# Editing a minibinder against a MobB domain protein

The target is a molybdopterin-guanine dinucleotide biosynthesis protein B (MobB) domain-containing protein from Bacteroidota.

Target sequence: MLEFEKIERPLPANFVMSNLLLLAGAGQNVGKTSFGVACIQYLKRLNYKVYALKITPHFHSENPAHLIVQEKDFQISLEKDINGSKDSSRLLRAGADEVFFVQTKSDQALAKAFNLVSTLADNQVLWVCESGGLREIVEPGLFLYFKMKDQFPIKASAQRLIPLANRIVAFDGINFDFSPEEIQIQNHRFCLK

Starting binder, 63 residues: MVTIDFEFEGKTYSVEVSPDFVDPDAEYEVLNAIGMKDGSVLLLLKVVDGDEDTDSTVVKIKL

A model of the two together, with the target as the first chain:
């Protein structure tokens, strides 16, 4: 049987997606990707179907080999290289059932891209995504904000996102003060234990 | 319905796509066919001889 799902409208500003785990943070070396890998491994150990989404605000003309969507203001690719050094390859190696890589030129393009990619999953999928920008478009089931331990001052963009976070996760260069095992799934929704 | 022909993993397929997802009066070129772990195939479609601002579309096919 052939099934087709296509959505071409932007998501509303307060769209709710309870099966989304969203990770954001200020600056490099706060460990978001490593934590995302650990979360995927944890969810897969619990036998969940997990898709990961890697979003960049930087738009490049790219190799079309893995393109599944090509628009003027965004592109979507399906990561296939499990042996690569890219963050998307690390997420795939962690056990994610699929990894989507999204490049966007604007917040409106991000909304279109996210809306489209979300339609490619069945209702059993849990999503793990690293994006501060996506928080402006969707309310996830669980939003974790990452910072270095003792990091001050806080950027203006971080000040906007921090109050929205369900948990601020501090990284000291070795350990997080929060473990993926503190996350639970209830009725297909991410929440804190 | 629109018939779409594509090659995937060395085999040729012909599938019918609902006009809810494609223009029934248009001819489509398959720019890419990519498999998902659940066995479905994602087809990247573009209208043949469409203008350069015509959006591409993606359809999910269960084989």
């Amino acid at each position: 049987m052939l099934e087709f799902e296509k959505i071409e409208r932007p998501l509303p500003a307060n769209f709710v997606m309870s099966n989304l785990l969203l990770l954001a943070g200020a600056g490099q070396n706060v460990g978001k990707t490593s934590f995302g890998v650990a979360c995927i491994q944890y969810l897969k150990r619990l036998n969940y179907k997990v898709y990961a989404l890697k979003i960049t605000p930087h738009f490049h003309s790219e190799n079309p080999a893995h393109l599944i969507v090509q628009e003027k203001d965004f592109q979507i690719s399906l990561e296939k290289d499990i042996n690569g050094s890219k963050d998307s390859s690390r997420l795939l190696r962690a056990g994610a059932d699929e990894v989507f890589f999204v490049q966007t030129k604007s917040d409106q393009a991000l909304a279109k891209a996210f809306n489209l990619v979300s339609t490619l999953a069945d209702n059993q999928v849990l999503w793990v995504c690293e994006s501060g920008g996506l928080r402006e478009i969707v309310e996830p089931g669980l939003f974790l904000y990452f910072k270095m331990k003792d990091q001050f001052p806080i950027k203006a963009s971080a000040q906007r996102l921090i109050p929205l976070a369900n948990r601020i996760v501090a990284f000291d260069g070795i350990n997080f003060d929060f473990s993926p095992e503190e996350i639970q799934i209830q009725n297909h929704r991410f929440c804190l234990k | 319905m629109v018939t779409i022909d594509f090659e995937f993993e060395g085999k040729t397929y012909s599938v019918e796509v609902s006009p809810d997802f494609v223009d029934p009066d248009a001819e489509y070129e398959v720019l890419n066919a990519i498999g998902m772990k659940d066995g479905s195939v994602l087809l990247l479609l573009k209208v043949v001889d469409g203008d350069e601002d015509t959006d591409s579309t993606v359809v999910k096919i269960k084989l």

Every structure and outcome here is computed, and none is measured.

## The binder's third strand and nearby loops

The first edit, D38Y, replaces a binder loop residue that grazes the target's K49 and Y51. Would you expect it to loosen the binder's hold? Yes, the predicted hold is far looser, and no reliable pose emerges. A bulky, neutral ring may suit the space beside the positive K49 less well than a small acid.

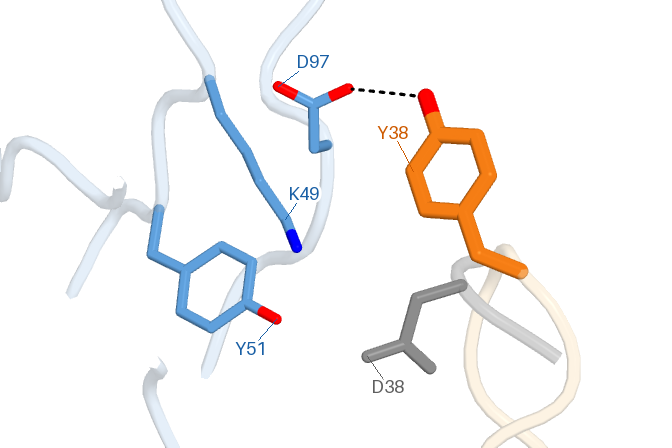
D38Y beside the target's K49, Y51 and D97, with the old side chain gray, the new one orange and target residues blue. Only one of the repeated predictions is pictured each time, with dashes for its possible hydrogen bonds; some don't hold up in repeat predictions, and the text doesn't count them.

Next door, K37 rests on the target's D97 and hydrogen-bonds through its backbone to E98. Is K37S likely to strengthen binding? No, the prediction is about neutral. Serine keeps the backbone bond and trades the D97 contact for another hydrogen bond to E98, so the lysine side chain seems dispensable. The starting design remains the current lead.

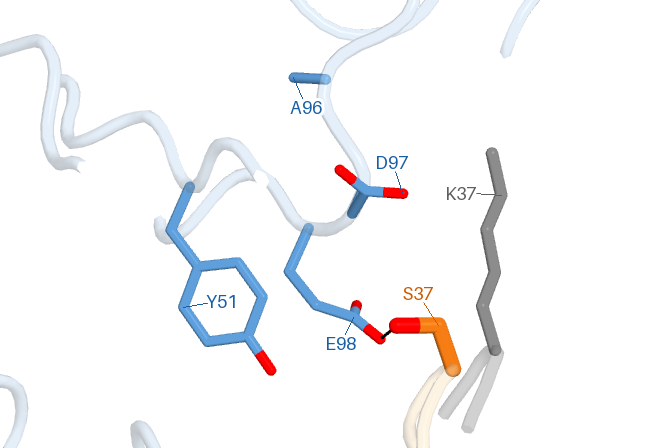
K37S near the target's D97 and E98.

I34L and S56L come together. The binder's I34 nestles against the target's H66, L67, I68 and L78, while S56 hydrogen-bonds with Q70 and E71. What follows for binding? It is predicted to fall sharply, with no dependable pose. Leucine could fit poorly at 34 or disturb the polar contacts at 56.

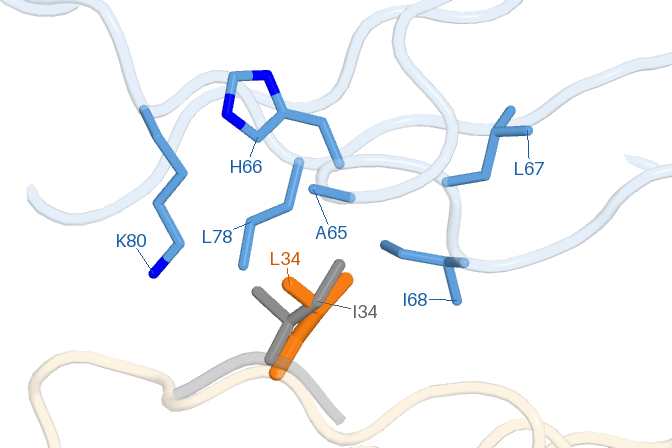
I34L among the target's H66, L67, I68 and L78.

## The target's N-terminus and the patch around I68

The binder's S18 lies against the target's F4. How does S18H alter the interaction? Its computed strength stays about the same, and the edit is not kept. Histidine finds no steady partner, and the binder's V15, V17 and F21 lose contacts with the target's L2, F4 and K6, which suggests that this region contributes little.

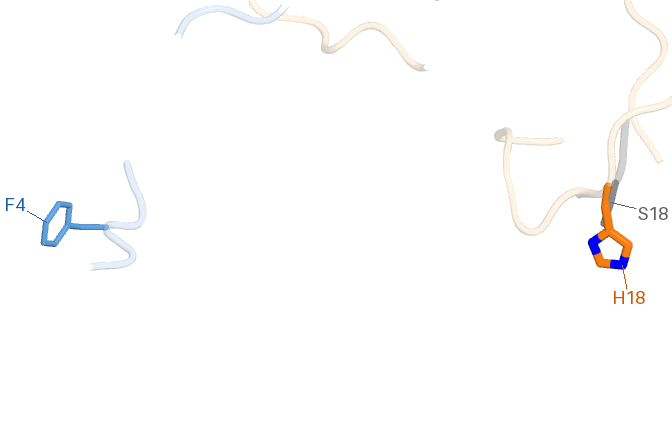
S18H beside the target's F4.

The binder's F21 touches the target's F4, E5 and K6, and L42 touches I68 and L120. Would you expect F21M with L42I to loosen the hold? No, the model tightens it, making this the current lead. M21 has no stable contact and I42 keeps only I68, while the binder's K37 gains a hydrogen bond to D97's backbone and K60 settles on L120. Isoleucine's branching near the backbone may favor its strand, though neither edit is tested alone.

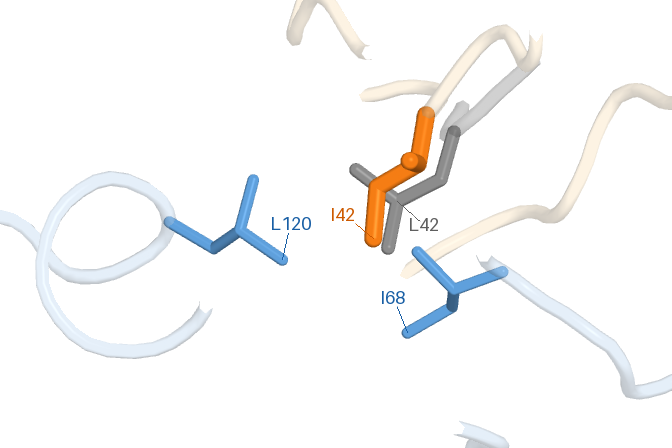
L42I near the target's I68 and L120.

I34F enlarges the residue facing the target's H66, L67, I68 and L78, and I42L restores leucine against I68. Is the pair likely to strengthen binding? No, it probably weakens it greatly, and the pose becomes uncertain. Since the starting design accommodates L42, crowding by F34 is the likelier cause.

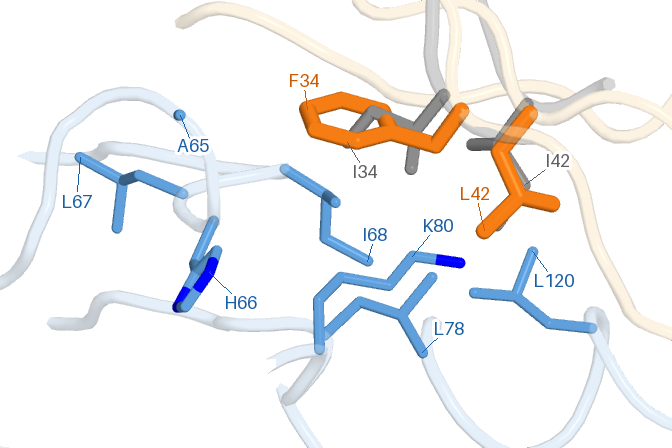
I34F and I42L with the target's H66, L67, I68, L78 and L120.

I34V trims that same side chain, and D55P removes an acid close to the target's negative E71. What is the consequence for binding? It is enhanced in the model, and both edits join the current lead. V34 retains H66, I68 and L78, P55 just brushes E71, and the binder's S56 gains a hydrogen bond to Q70's backbone. Relief of charge repulsion, a stiffer loop or a better fit at 34 could each contribute.

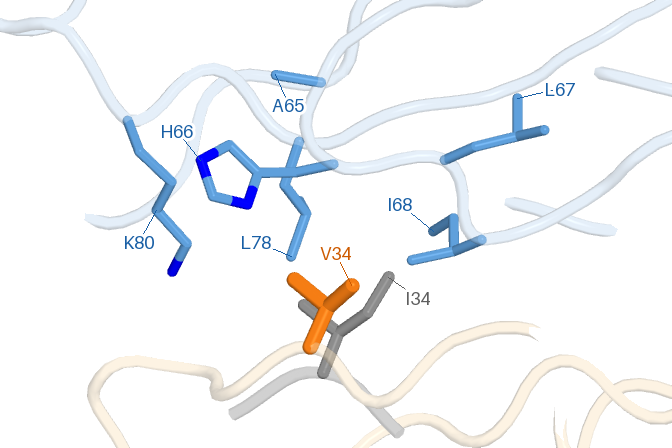
I34V facing the target's H66, L67, I68 and L78.

The binder's T57, in its fifth strand, has no lasting target contact. How does T57V change the interaction? The prediction leaves it essentially unaltered. Valine also finds no partner, which probably explains the indifference, and the current lead keeps threonine.

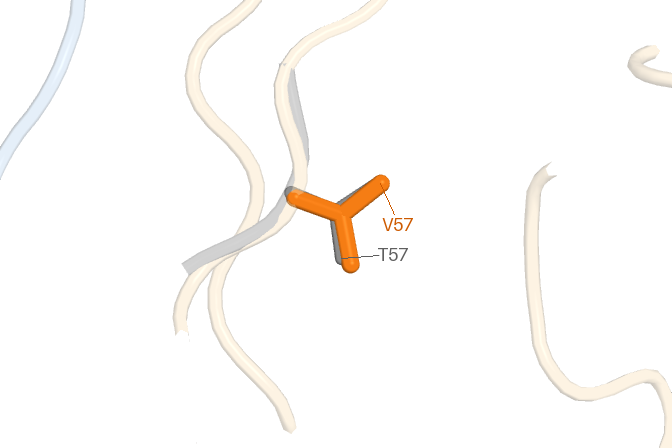
T57V, with no target residue close enough to draw.

## Across the binder's strands

The binder's G35 hydrogen-bonds through its backbone to the target's K80, and P55 sits at the fringe of E71. Would you expect G35Q with P55N to loosen the hold? Yes, it is modelled as much looser. The K80 bond survives, but the pose shifts, breaking the binder's D53 salt bridge to K72 and its S56 bond to Q70. Added bulk at 35 or a floppier loop at 55 may be responsible.

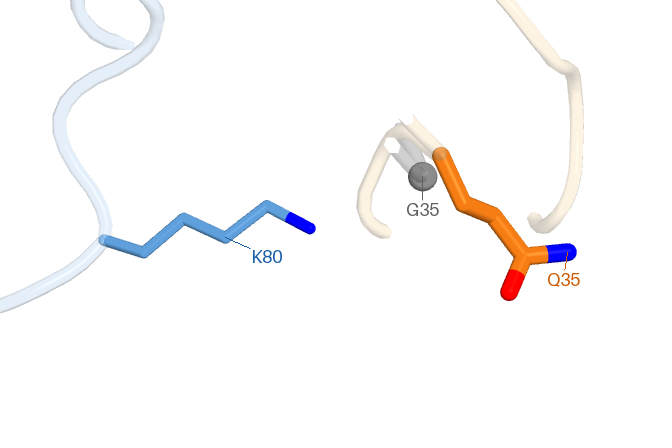
G35Q beside the target's K80.

The binder's K60 hydrogen-bonds to the backbone of the target's L120. Is K60F likely to strengthen binding? No, it is predicted to weaken it. The ring reaches the target's L2 and F4 instead, apparently a poor exchange for the hydrogen bond.

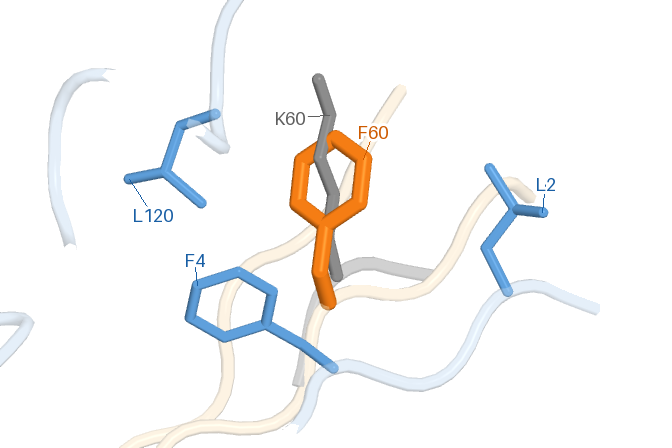
K60F with the target's L2, F4 and L120.

I42S and K46A shorten two binder side chains, the first touching the target's I68, the second without a regular partner. What happens to binding? The computed loss is large, and no convincing pose remains. A small polar serine plausibly leaves I68 poorly covered, although K46A may share the blame.

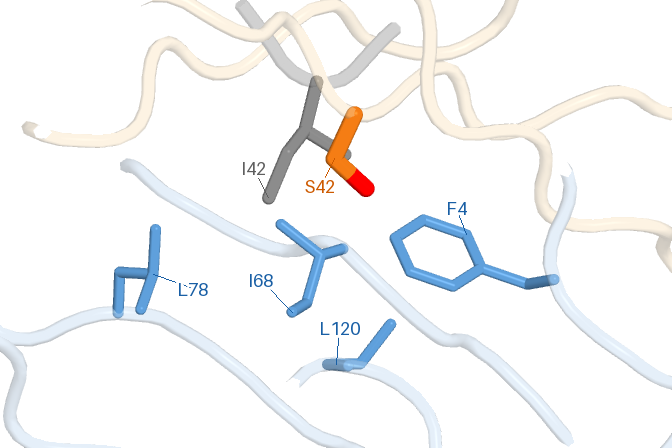
I42S near the target's I68, L78 and L120.

The binder's V34 meets the target's H66, I68 and L78, and M36 lies on Y51 and E98. How do V34L and M36H alter the interaction? It is expected to be greatly diminished, with no trustworthy pose. Leucine at 34 again accompanies a large loss, again with a second edit; histidine may also lack methionine's flexible reach.

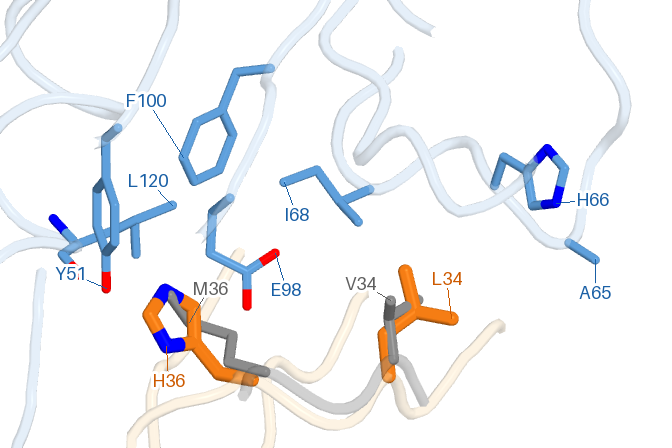
V34L and M36H among the target's Y51, H66, I68 and E98.

L31V shortens a binder residue that skims the target's Q70, while V34Q puts an amide against H66, I68 and L78. Would you expect a looser hold? Yes, the predicted hold loosens. V31 has no steady contact, and in a shifted pose Q34 hydrogen-bonds to L67's backbone but leaves I68 and L78. The new bond may not repay the lost hydrophobic packing.

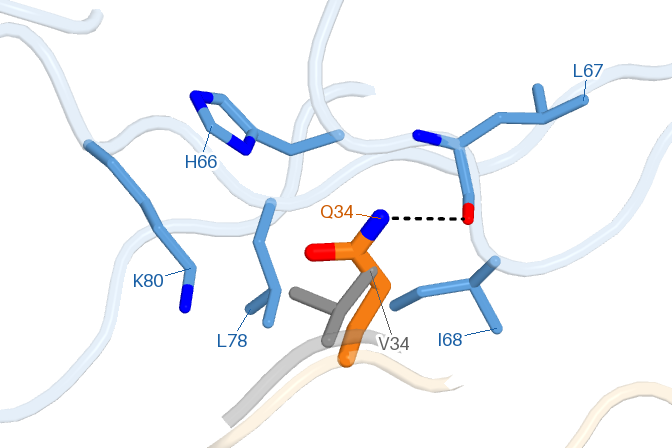
V34Q near the target's H66, L67, I68 and L78.

V34I returns isoleucine to the site by the target's H66, I68 and L78, and P55Y replaces the proline near E71. Are they likely to strengthen binding? No, a steep drop is predicted. I34 regains L67, but Y55 finds no partner, and the binder's links from D53 to K72 and S56 to Q70 disappear. Both also vanish in the trial containing P55N, hinting that proline organizes this loop.

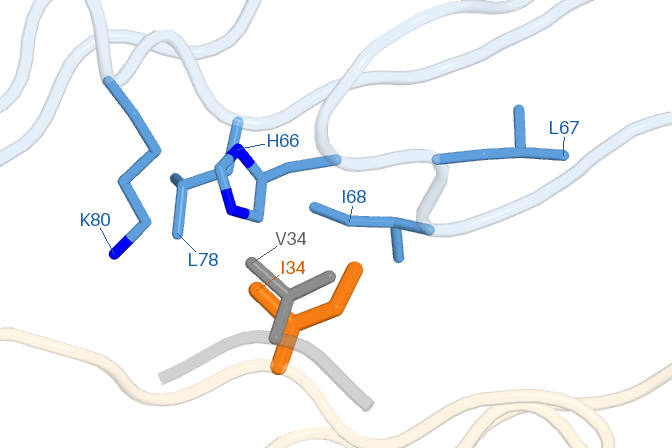
V34I against the target's H66, L67, I68 and L78.

## The binder's loops and fourth strand

K37P changes the binder residue that touches the target's D97 and bonds through its backbone to E98. What is the consequence for binding? It is severely reduced in the model, and the pose is unresolved. Serine preserves that backbone bond, whereas proline lacks an amide hydrogen and restricts the chain, which probably explains the difference.

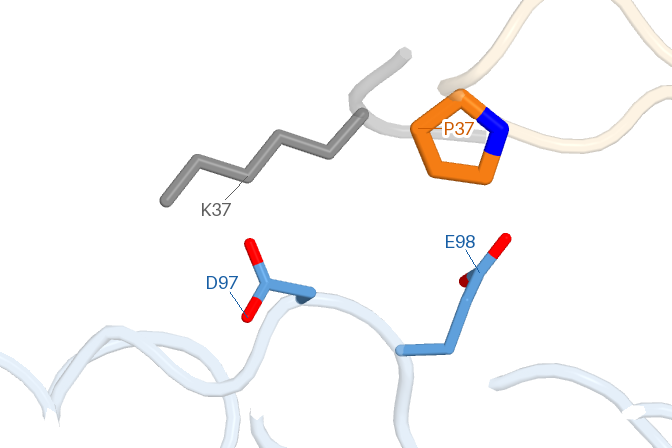
K37P beside the target's D97 and E98.

The binder's L44 presses on the target's L67, I68 and V69. How does L44G alter the interaction? It is predicted to be enhanced, and this becomes the current lead. G44 scarcely reaches I68, but the pose shifts: the binder's L31 moves onto I68 and V69, and D38 forms a salt bridge with K49. Removing the side chain seems to make room for a better seating, even though S56 loses its bond to Q70.

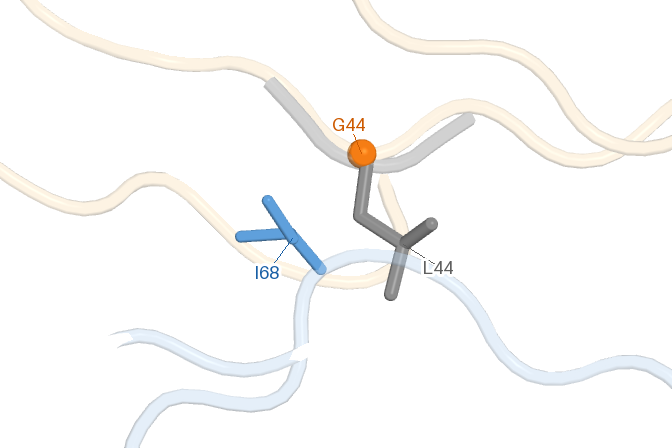
L44G near the target's I68, with the old binder laid onto the new pose.

The binder's E52 only glances off the target's K72, and K62 has no consistent contact. Would you expect E52S with K62I to loosen the hold? Yes, the computed hold is looser. Neither new residue engages the target, yet the pose shifts, taking the binder's L31 off I68 and V69, and I42 off L78. The edited residues' own contacts do not explain this.

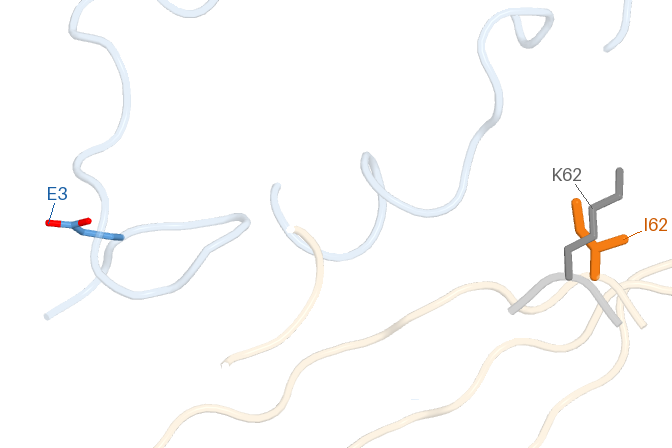
K62I near the target's E3.

## What this target wants from a binder

The best design carries F21M, I34V, L42I, L44G and D55P. It is predicted to bind far better than the start, with a confidently modelled interface.

Final binder: MVTIDFEFEGKTYSVEVSPDMVDPDAEYEVLNAVGMKDGSVILGLKVVDGDEDTPSTVVKIKL

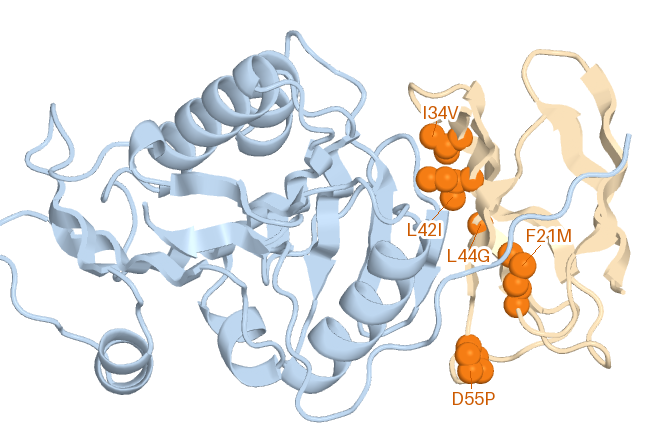
The final complex, with the target pale blue, the binder pale orange and side chains that differ from the start as orange spheres.

The predictions favor aliphatic side chains around the target's I68. The binder's L31, V34, I42 and V58 all touch it, and together extend to L67, V69, L78, F100, L116 and L120. Glycine at 44 appears to let them settle, while M36 covers Y51 and E98.

Hydrogen bonds frame this patch: from binder to target, N32 to L67, G35 to K80, K37 to E98, K46 to Q70, S56 to E71 and K60 to L120. Salt bridges join K37 to D97, D38 to K49 and D53 to K72. The models favor an acid at 38, lysine at 60 and, more tentatively, proline at 55.

They disfavor proline at 37, tyrosine at 38 and phenylalanine at 60. Leucine, phenylalanine or glutamine at 34, glutamine at 35 and serine at 42 also look risky, though each appears only alongside another edit. Packing against the target's N-terminus seems to offer little.